A tyrosine on one strand of the target lay at the centre of this site, with a proline-containing stretch to one side and a loop bearing a lysine and an arginine to the other. The target was a LytR/AlgR family response regulator transcription factor from Flavihumibacter, possibly a single domain of it, and the binder was a helical miniprotein of 67 residues. Binding was never measured; every structure and outcome described here was computed.

Target sequence: MNTIMQREELLIPFGPGLERVPVPSIQYIESDKRLCKIVTETRSYTIYASIRRFEETLSKGRFLRIHKRYIVSMDFVNFIGKAEIKVAGRVLPVSRKAKEKMQEMFIKYR

Starting binder: EIRNILNSFLMTVANMPKEEAAAEFREFVEEDLSPEEREEVLRQLQQMEYVPHLEAMKEIAAEIIAQ

Folding the sequences together gives this model.
């Protein structure tokens, strides 16, 4: 089956159809009740969706659930502070355990 | 933005039994939408055709808005 290449892409509802969202472009996902906001490099999408389902679906090597309301892409974490992180210019809270797990995914300068 | 949220909801419930879809829609409208968004959802549903559970959802939205 080589006419359809394996892709790291997400199809989400958008307008009357489906929009392809490159998974590497996703910076973070924020939930509010039954809605999820998917923030990418170029725009955001808000859809009816479960953040838990995103956590189950998205690669654990790239994405980490850092809070009940946030999943972040490690590719876009550019600052790890005492109790917060910065993801593409936004400051998000992080628990000690999530911070420790996140740091294990990077090479640390000694 | 509300159109994308509504469309993703419609996809989620399309294959549900009518009673389950109706319960899910009521919770969605009551808990996740502002009064203005509820009005917009009803307007959009009224313009649609061939959507599973459409009539039930229009009735539920109108009922909640009328409260």
């Amino acid at each position: 089956m080589n006419t359809i290449m394996q892709r790291e892409e997400l199809l989400i509802p958008f307008g009357p159809g489906l929009e392809r969202v490159p998974v590497p472009s996703i910076q973070y996902i924020e939930s509010d009740k039954r809605l999820c906001k998917i923030v990418t490099e170029t725009r955001s999408y808000t859809i009816y969706a479960s953040i838990r389902r995103f956590e189950e679906t998205l690669s654990k090597g790239r994405f980490l659930r850092i809070h009940k309301r946030y999943i972040v892409s490690m590719d876009f974490v550019n600052f790890i502070g005492k109790a917060e992180i910065k993801v593409a210019g936004r400051v998000l809270p992080v628990s000690r355990k999530a911070k420790e797990k996140m740091q294990e995914m990077f090479i640390k300068y000694r | 933005e509300i159109r994308n949220i509504l469309n993703s909801f419609l996809m989620t419930v399309a294959n549900m039994p009518k009673e389950e879809a109706a319960a899910e829609f009521r919770e969605f409208v009551e808990e996740d939408l502002s009064p203005e968004e509820r009005e917009e959802v009803l307007r959009q549903l009224q313009q649609m055709e061939y959507v599973p559970h459409l009539e039930a959802m229009k009735e539920i939205a109108a009922e909640i808005i009328a409260q």

In the starting model, the binder surrounded that tyrosine, Tyr48, with Ser8, Phe9 and Thr12 from helix 1 and Glu24 and Phe28 from helix 2. Helix 1 also ran along the target's Pro13, Phe14 and Gly15, while Glu27, Glu31 and Asp32 of helix 2 formed salt bridges with the target's Arg34. Each mutant was made from, and compared with, the best design so far, called the template.

The E24D mutant matched the template in predicted affinity and was not kept. Binder Glu24 had hydrogen-bonded to target Tyr48, whereas aspartate, one methylene shorter, made no lasting contact. That hydrogen bond therefore seemed dispensable.

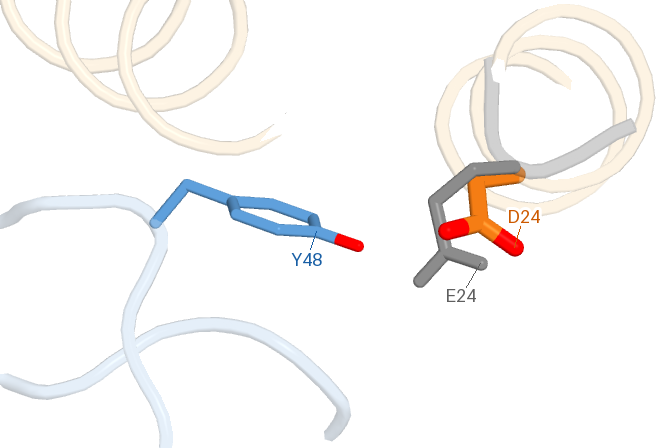
E24D beside target Tyr48, with the old side chain in gray, the new one in orange and the target in blue. Only one of the repeated predictions is pictured each time, with dashes for its possible hydrogen bonds; only those that persist from model to model count as bonds in the text.

After N7Y, T12G and F28M together, predicted binding remained comparable, and the template was unchanged. In helix 1, Tyr7 exchanged the asparagine's hydrogen bond to the target's Gly15 backbone for packing against Gly15 and Pro16, while Gly12 gave up the threonine's contact with Tyr48. In helix 2, Met28 lay against Tyr48 as phenylalanine had, and Asp32 gained a contact with target Leu35. The even result could have concealed opposing effects.

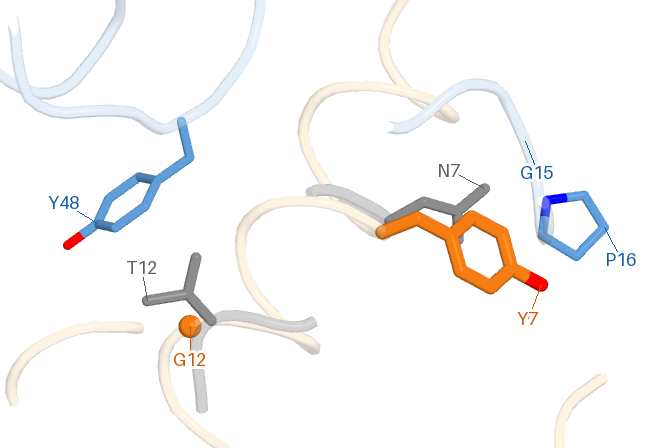
N7Y and T12G with target Gly15, Pro16 and Tyr48.

The F28Y mutant, set against the template, was predicted to bind more weakly. Binder Phe28 had rested against target Tyr48, and with one added hydroxyl the binder could no longer be placed with confidence. A polar group may have been unwelcome there, although no reliable contacts were available to confirm this.

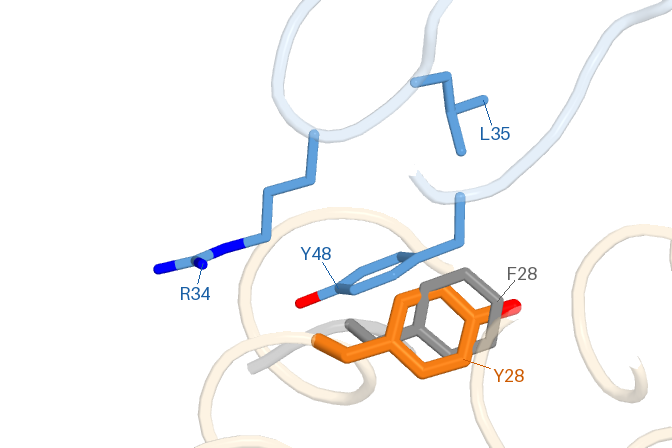
F28Y with target Arg34, Leu35 and Tyr48.

For N4L with D32W, the prediction was that binding deteriorated, and no dependable pose emerged. Binder Asn4 had touched target Phe14 and hydrogen-bonded to the Gly15 backbone, while binder Asp32 had held Arg34 through packing, a salt bridge and a hydrogen bond to its backbone. Leucine has no polar side-chain group and tryptophan no charge, so either replacement could have been responsible.

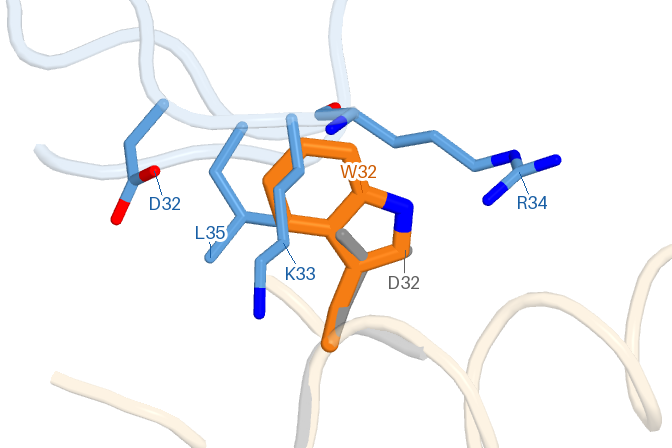
Binder D32W, laid onto the earlier design's pose, with the target's Asp32, Lys33, Arg34 and Leu35.

The mutant carrying S8A and E24Q appeared, by prediction, to bind less strongly than the template, and its placement was uncertain. Binder Ser8 had nestled against target Pro13, Ile47 and Tyr48 and hydrogen-bonded to the Tyr48 backbone. Since the bond from Glu24 had already seemed dispensable, loss of the serine hydroxyl was the likelier cause, but neither replacement was tested alone.

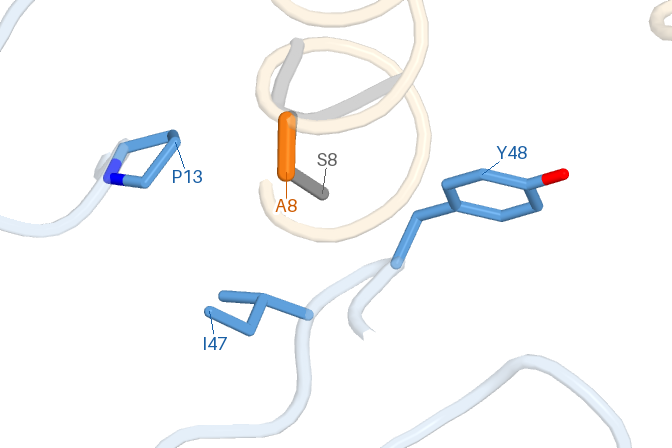
S8A, laid onto the earlier design's pose, with target Pro13, Ile47 and Tyr48.

Relative to the template, N7L with F28E weakened the modelled association and left no trustworthy pose. Leucine could not supply the side-chain hydrogen bonding of binder Asn7, which had engaged target Gly15, and glutamate put a charge where Phe28 had met Tyr48. Burying a carboxylate is generally costly, though the two effects could not be separated.

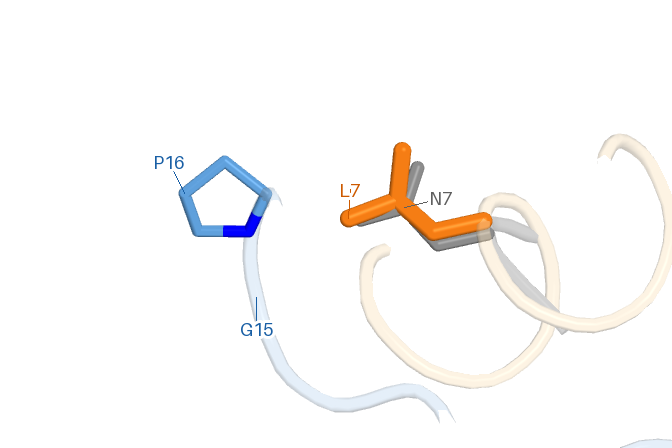
N7L, laid onto the earlier design's pose, with target Gly15 and Pro16.

N7Y alone brought a gain in predicted affinity, and this mutant became the template. The binder again lost a hydrogen bond to the target's Gly15 backbone and instead laid its tyrosine against Gly15 and Pro16. Glycine leaves the backbone exposed and proline pairs well with aromatic rings, so broad packing probably suited this loop better than a single polar contact.

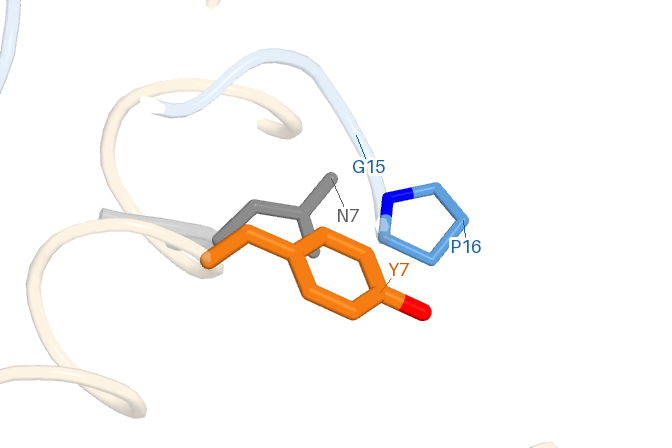
N7Y with target Gly15 and Pro16.

After T12G, predicted binding deteriorated, and the Tyr7 template stood. Binder Thr12 had leaned on target Tyr48, which glycine could not reach, and glycine also tends to destabilize helices. In the earlier triple mutant, this cost may have cancelled the benefit of Tyr7.

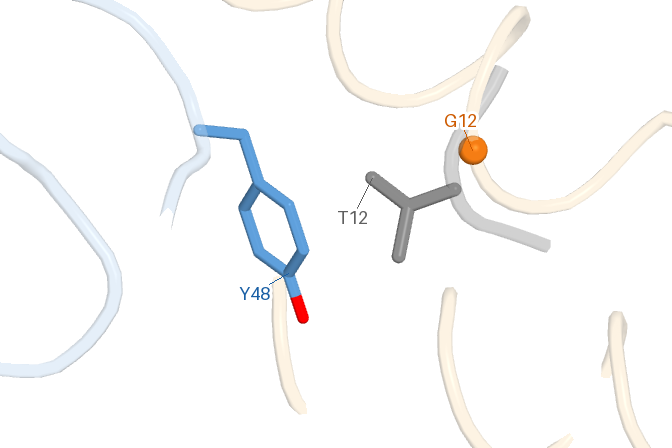
T12G with target Tyr48.

The F9Y and F28A double mutant was computed to bind more weakly than the template, with no well-defined position on the target. Both binder phenylalanines had pressed against target Tyr48. Adding a hydroxyl to one and removing the ring of the other presumably disrupted this nonpolar enclosure, though their shares in the loss were unknown.

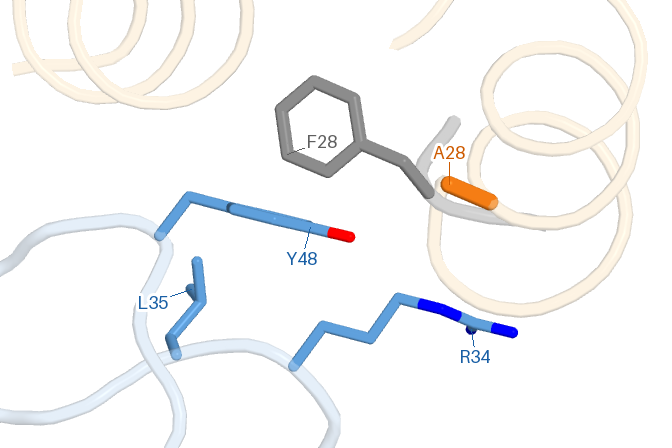
F28A with target Arg34, Leu35 and Tyr48.

The upshot of E31K with D32F was poorer predicted binding. Binder Glu31 had made a backbone hydrogen bond to target Lys33 and a salt bridge to Arg34, but lysine only grazed Lys33. Phe32 still lay against Lys33 and Arg34, yet lacked the aspartate's salt bridge, hydrogen bond and Leu35 contact. A new salt bridge from binder Glu24 to Arg34 evidently did not compensate, suggesting that this basic loop favored acidic partners at one or both replaced positions.

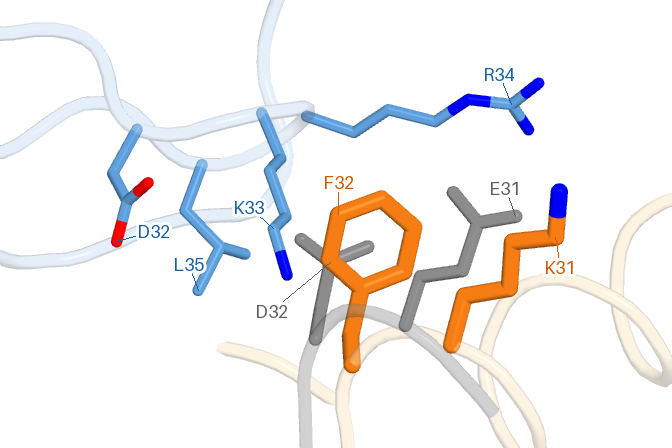
Binder E31K and D32F with the target's Asp32, Lys33, Arg34 and Leu35.

The E27S mutant seemed, in the prediction, to bind about as strongly as the template, and was not carried forward. Binder Glu27 had lain against target Arg34 and formed a salt bridge with it; serine scarcely reached it, while binder Glu24 gained packing against Tyr48. With Glu31 and Asp32 still present, Arg34 may have had little need of another acid.

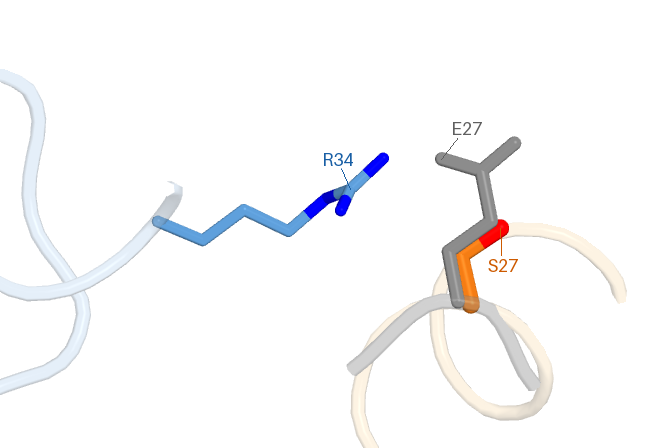
E27S with target Arg34.

Relative to the template, E24D with E27A strengthened the predicted association, and both replacements joined Tyr7 in a new template. Binder Asp24 lost the hydrogen bond to target Tyr48, and Ala27 gave up the salt bridge and only brushed Arg34. These lost contacts did not explain the gain. Alanine's preference for helices may have contributed, but E27A was not tested alone.

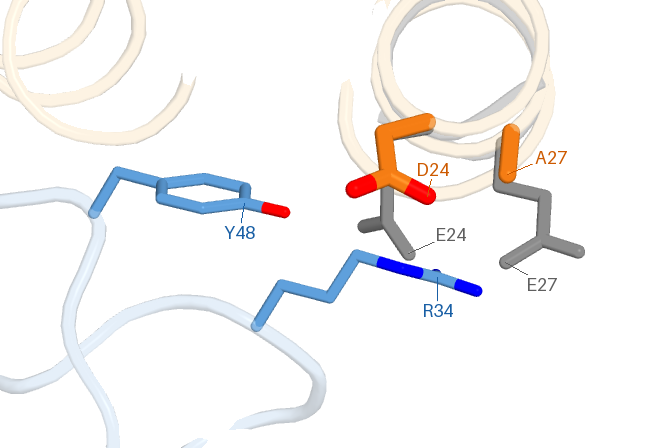
E24D and E27A with target Arg34 and Tyr48.

T12G, made on this template, brought a loss of predicted affinity. Binder position 12 again lost touch with target Tyr48, and this time Ser8 also stopped packing against it. The threonine, which was retained, appeared to help seat helix 1 against the tyrosine.

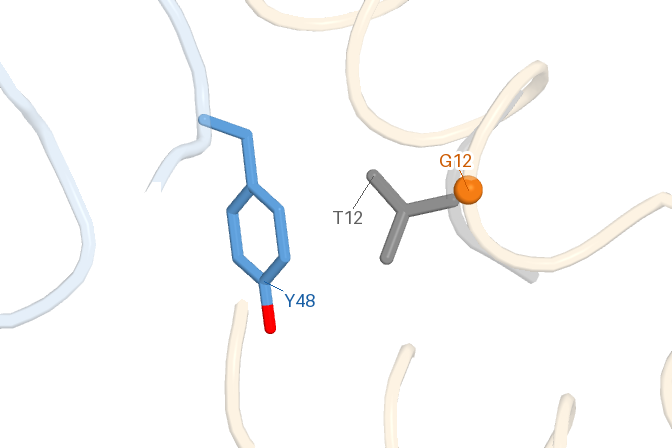
T12G shown beside target Tyr48.

After F28A alone, predicted binding deteriorated sharply. Alanine lost the phenylalanine's contact with target Tyr48 and made only glancing contact with Arg34. Further along helix 2, Glu31 lost its backbone hydrogen bond to target Lys33, and Asp32 lost both its packing against Arg34 and its hydrogen bond to that backbone. A bulky side chain at position 28 thus seemed to support the neighbouring polar contacts as well as its own.

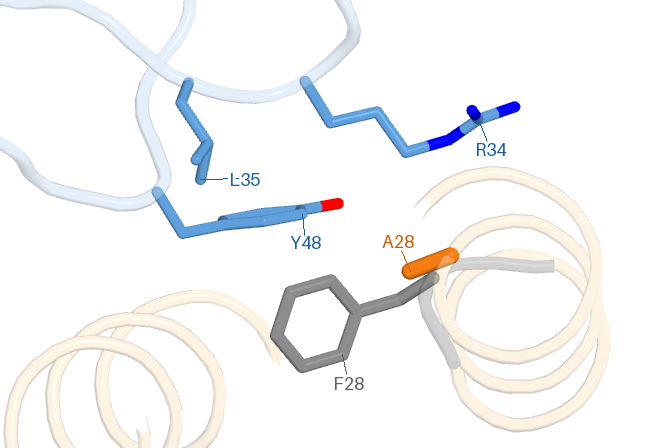
F28A shown among target Arg34, Leu35 and Tyr48.

The mutant combining E1D, Y7K and E31L was predicted to bind far more weakly than the template. At the binder's N terminus, Asp1 lost the glutamate's hydrogen bond to target Thr46. Lys7 touched target Pro13 and hydrogen-bonded to the Gly15 backbone, but gave up the tyrosine's packing on Gly15 and Pro16. Leu31 hardly met Arg34 and kept neither the salt bridge nor the bond to Lys33. Elsewhere in the binder, Asn4 gained contact with Pro13, while Ser8 lost its packing on Tyr48 and Asp32 its bond to the Arg34 backbone. With both flanks disturbed, no single replacement could be blamed.

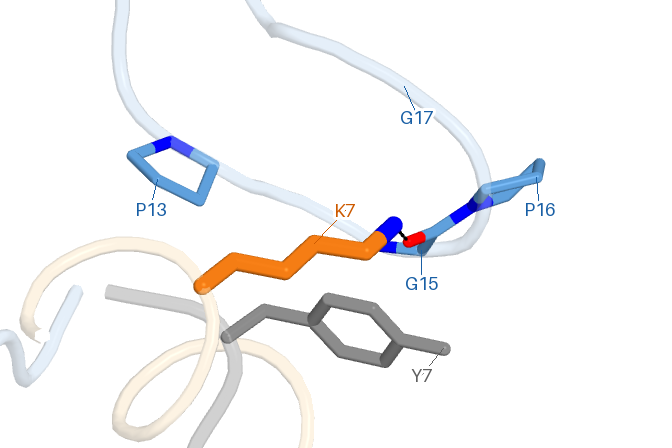
Y7K with target Pro13, Gly15, Pro16 and Gly17.

For E1S, F28M and E59R together, the result was greatly improved predicted binding, and the mutant became the template. Binder Ser1 lost the hydrogen bond to target Thr46 and only skimmed Phe14 and Thr46. Met28 preserved the packing against Tyr48, and position 59 in helix 4 had no persistent target contact before or after. The contacts of helix 1 were rearranged: Arg3 now rested on target Phe14 and made a backbone-to-backbone hydrogen bond with Gly15, Asn4 left those residues to bond with the Pro13 backbone, and Ser8 lost contact with Ile47. This rearrangement may have underlain the gain, but none of the three replacements could be credited individually.

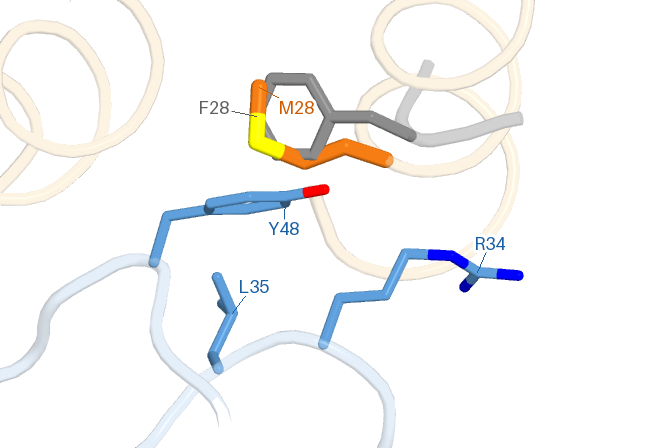
F28M with target Arg34, Leu35 and Tyr48.

That mutant was the best design overall. It carried E1S, N7Y, E24D, E27A, F28M and E59R, had a confidently modelled interface, and was predicted to bind far better than the starting binder.

Final binder: SIRNILYSFLMTVANMPKEEAAADFRAMVEEDLSPEEREEVLRQLQQMEYVPHLEAMKRIAAEIIAQ

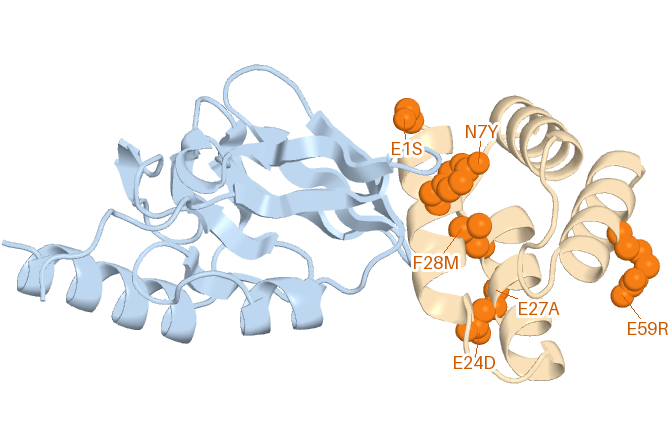
The whole final complex, with the target in pale blue, the binder in pale orange and the side chains that differ from the start as orange spheres.

The predictions favored a binder that enclosed target Tyr48 with Ser8, Phe9, Thr12 and a large nonpolar side chain at position 28, the serine also hydrogen-bonding to the tyrosine's backbone. Phenylalanine or methionine served at 28, whereas tyrosine and alanine there were disfavored, as was glycine at 12. Glutamate at 28, alanine at 8 and tyrosine at 9 appeared only in double mutants with weaker predicted binding, so the case against each was less certain.

On one flank, the predictions favored tyrosine at binder position 7 against the target's Gly15 and Pro16. Binder Arg3, Asn4 and Met11 covered the stretch from Pro13 to Gly15, with Asn4 also bonding to target Glu19 and Ile5 resting on target Leu35 and Thr46. On the other flank, they favored keeping binder Glu31 and Asp32 opposite Lys33 and Arg34, since every mutant with a basic or hydrophobic residue at either position fared worse, although always alongside another replacement. The glutamates at binder positions 24 and 27 were dispensable, and the shorter pair of aspartate and alanine was preferred there.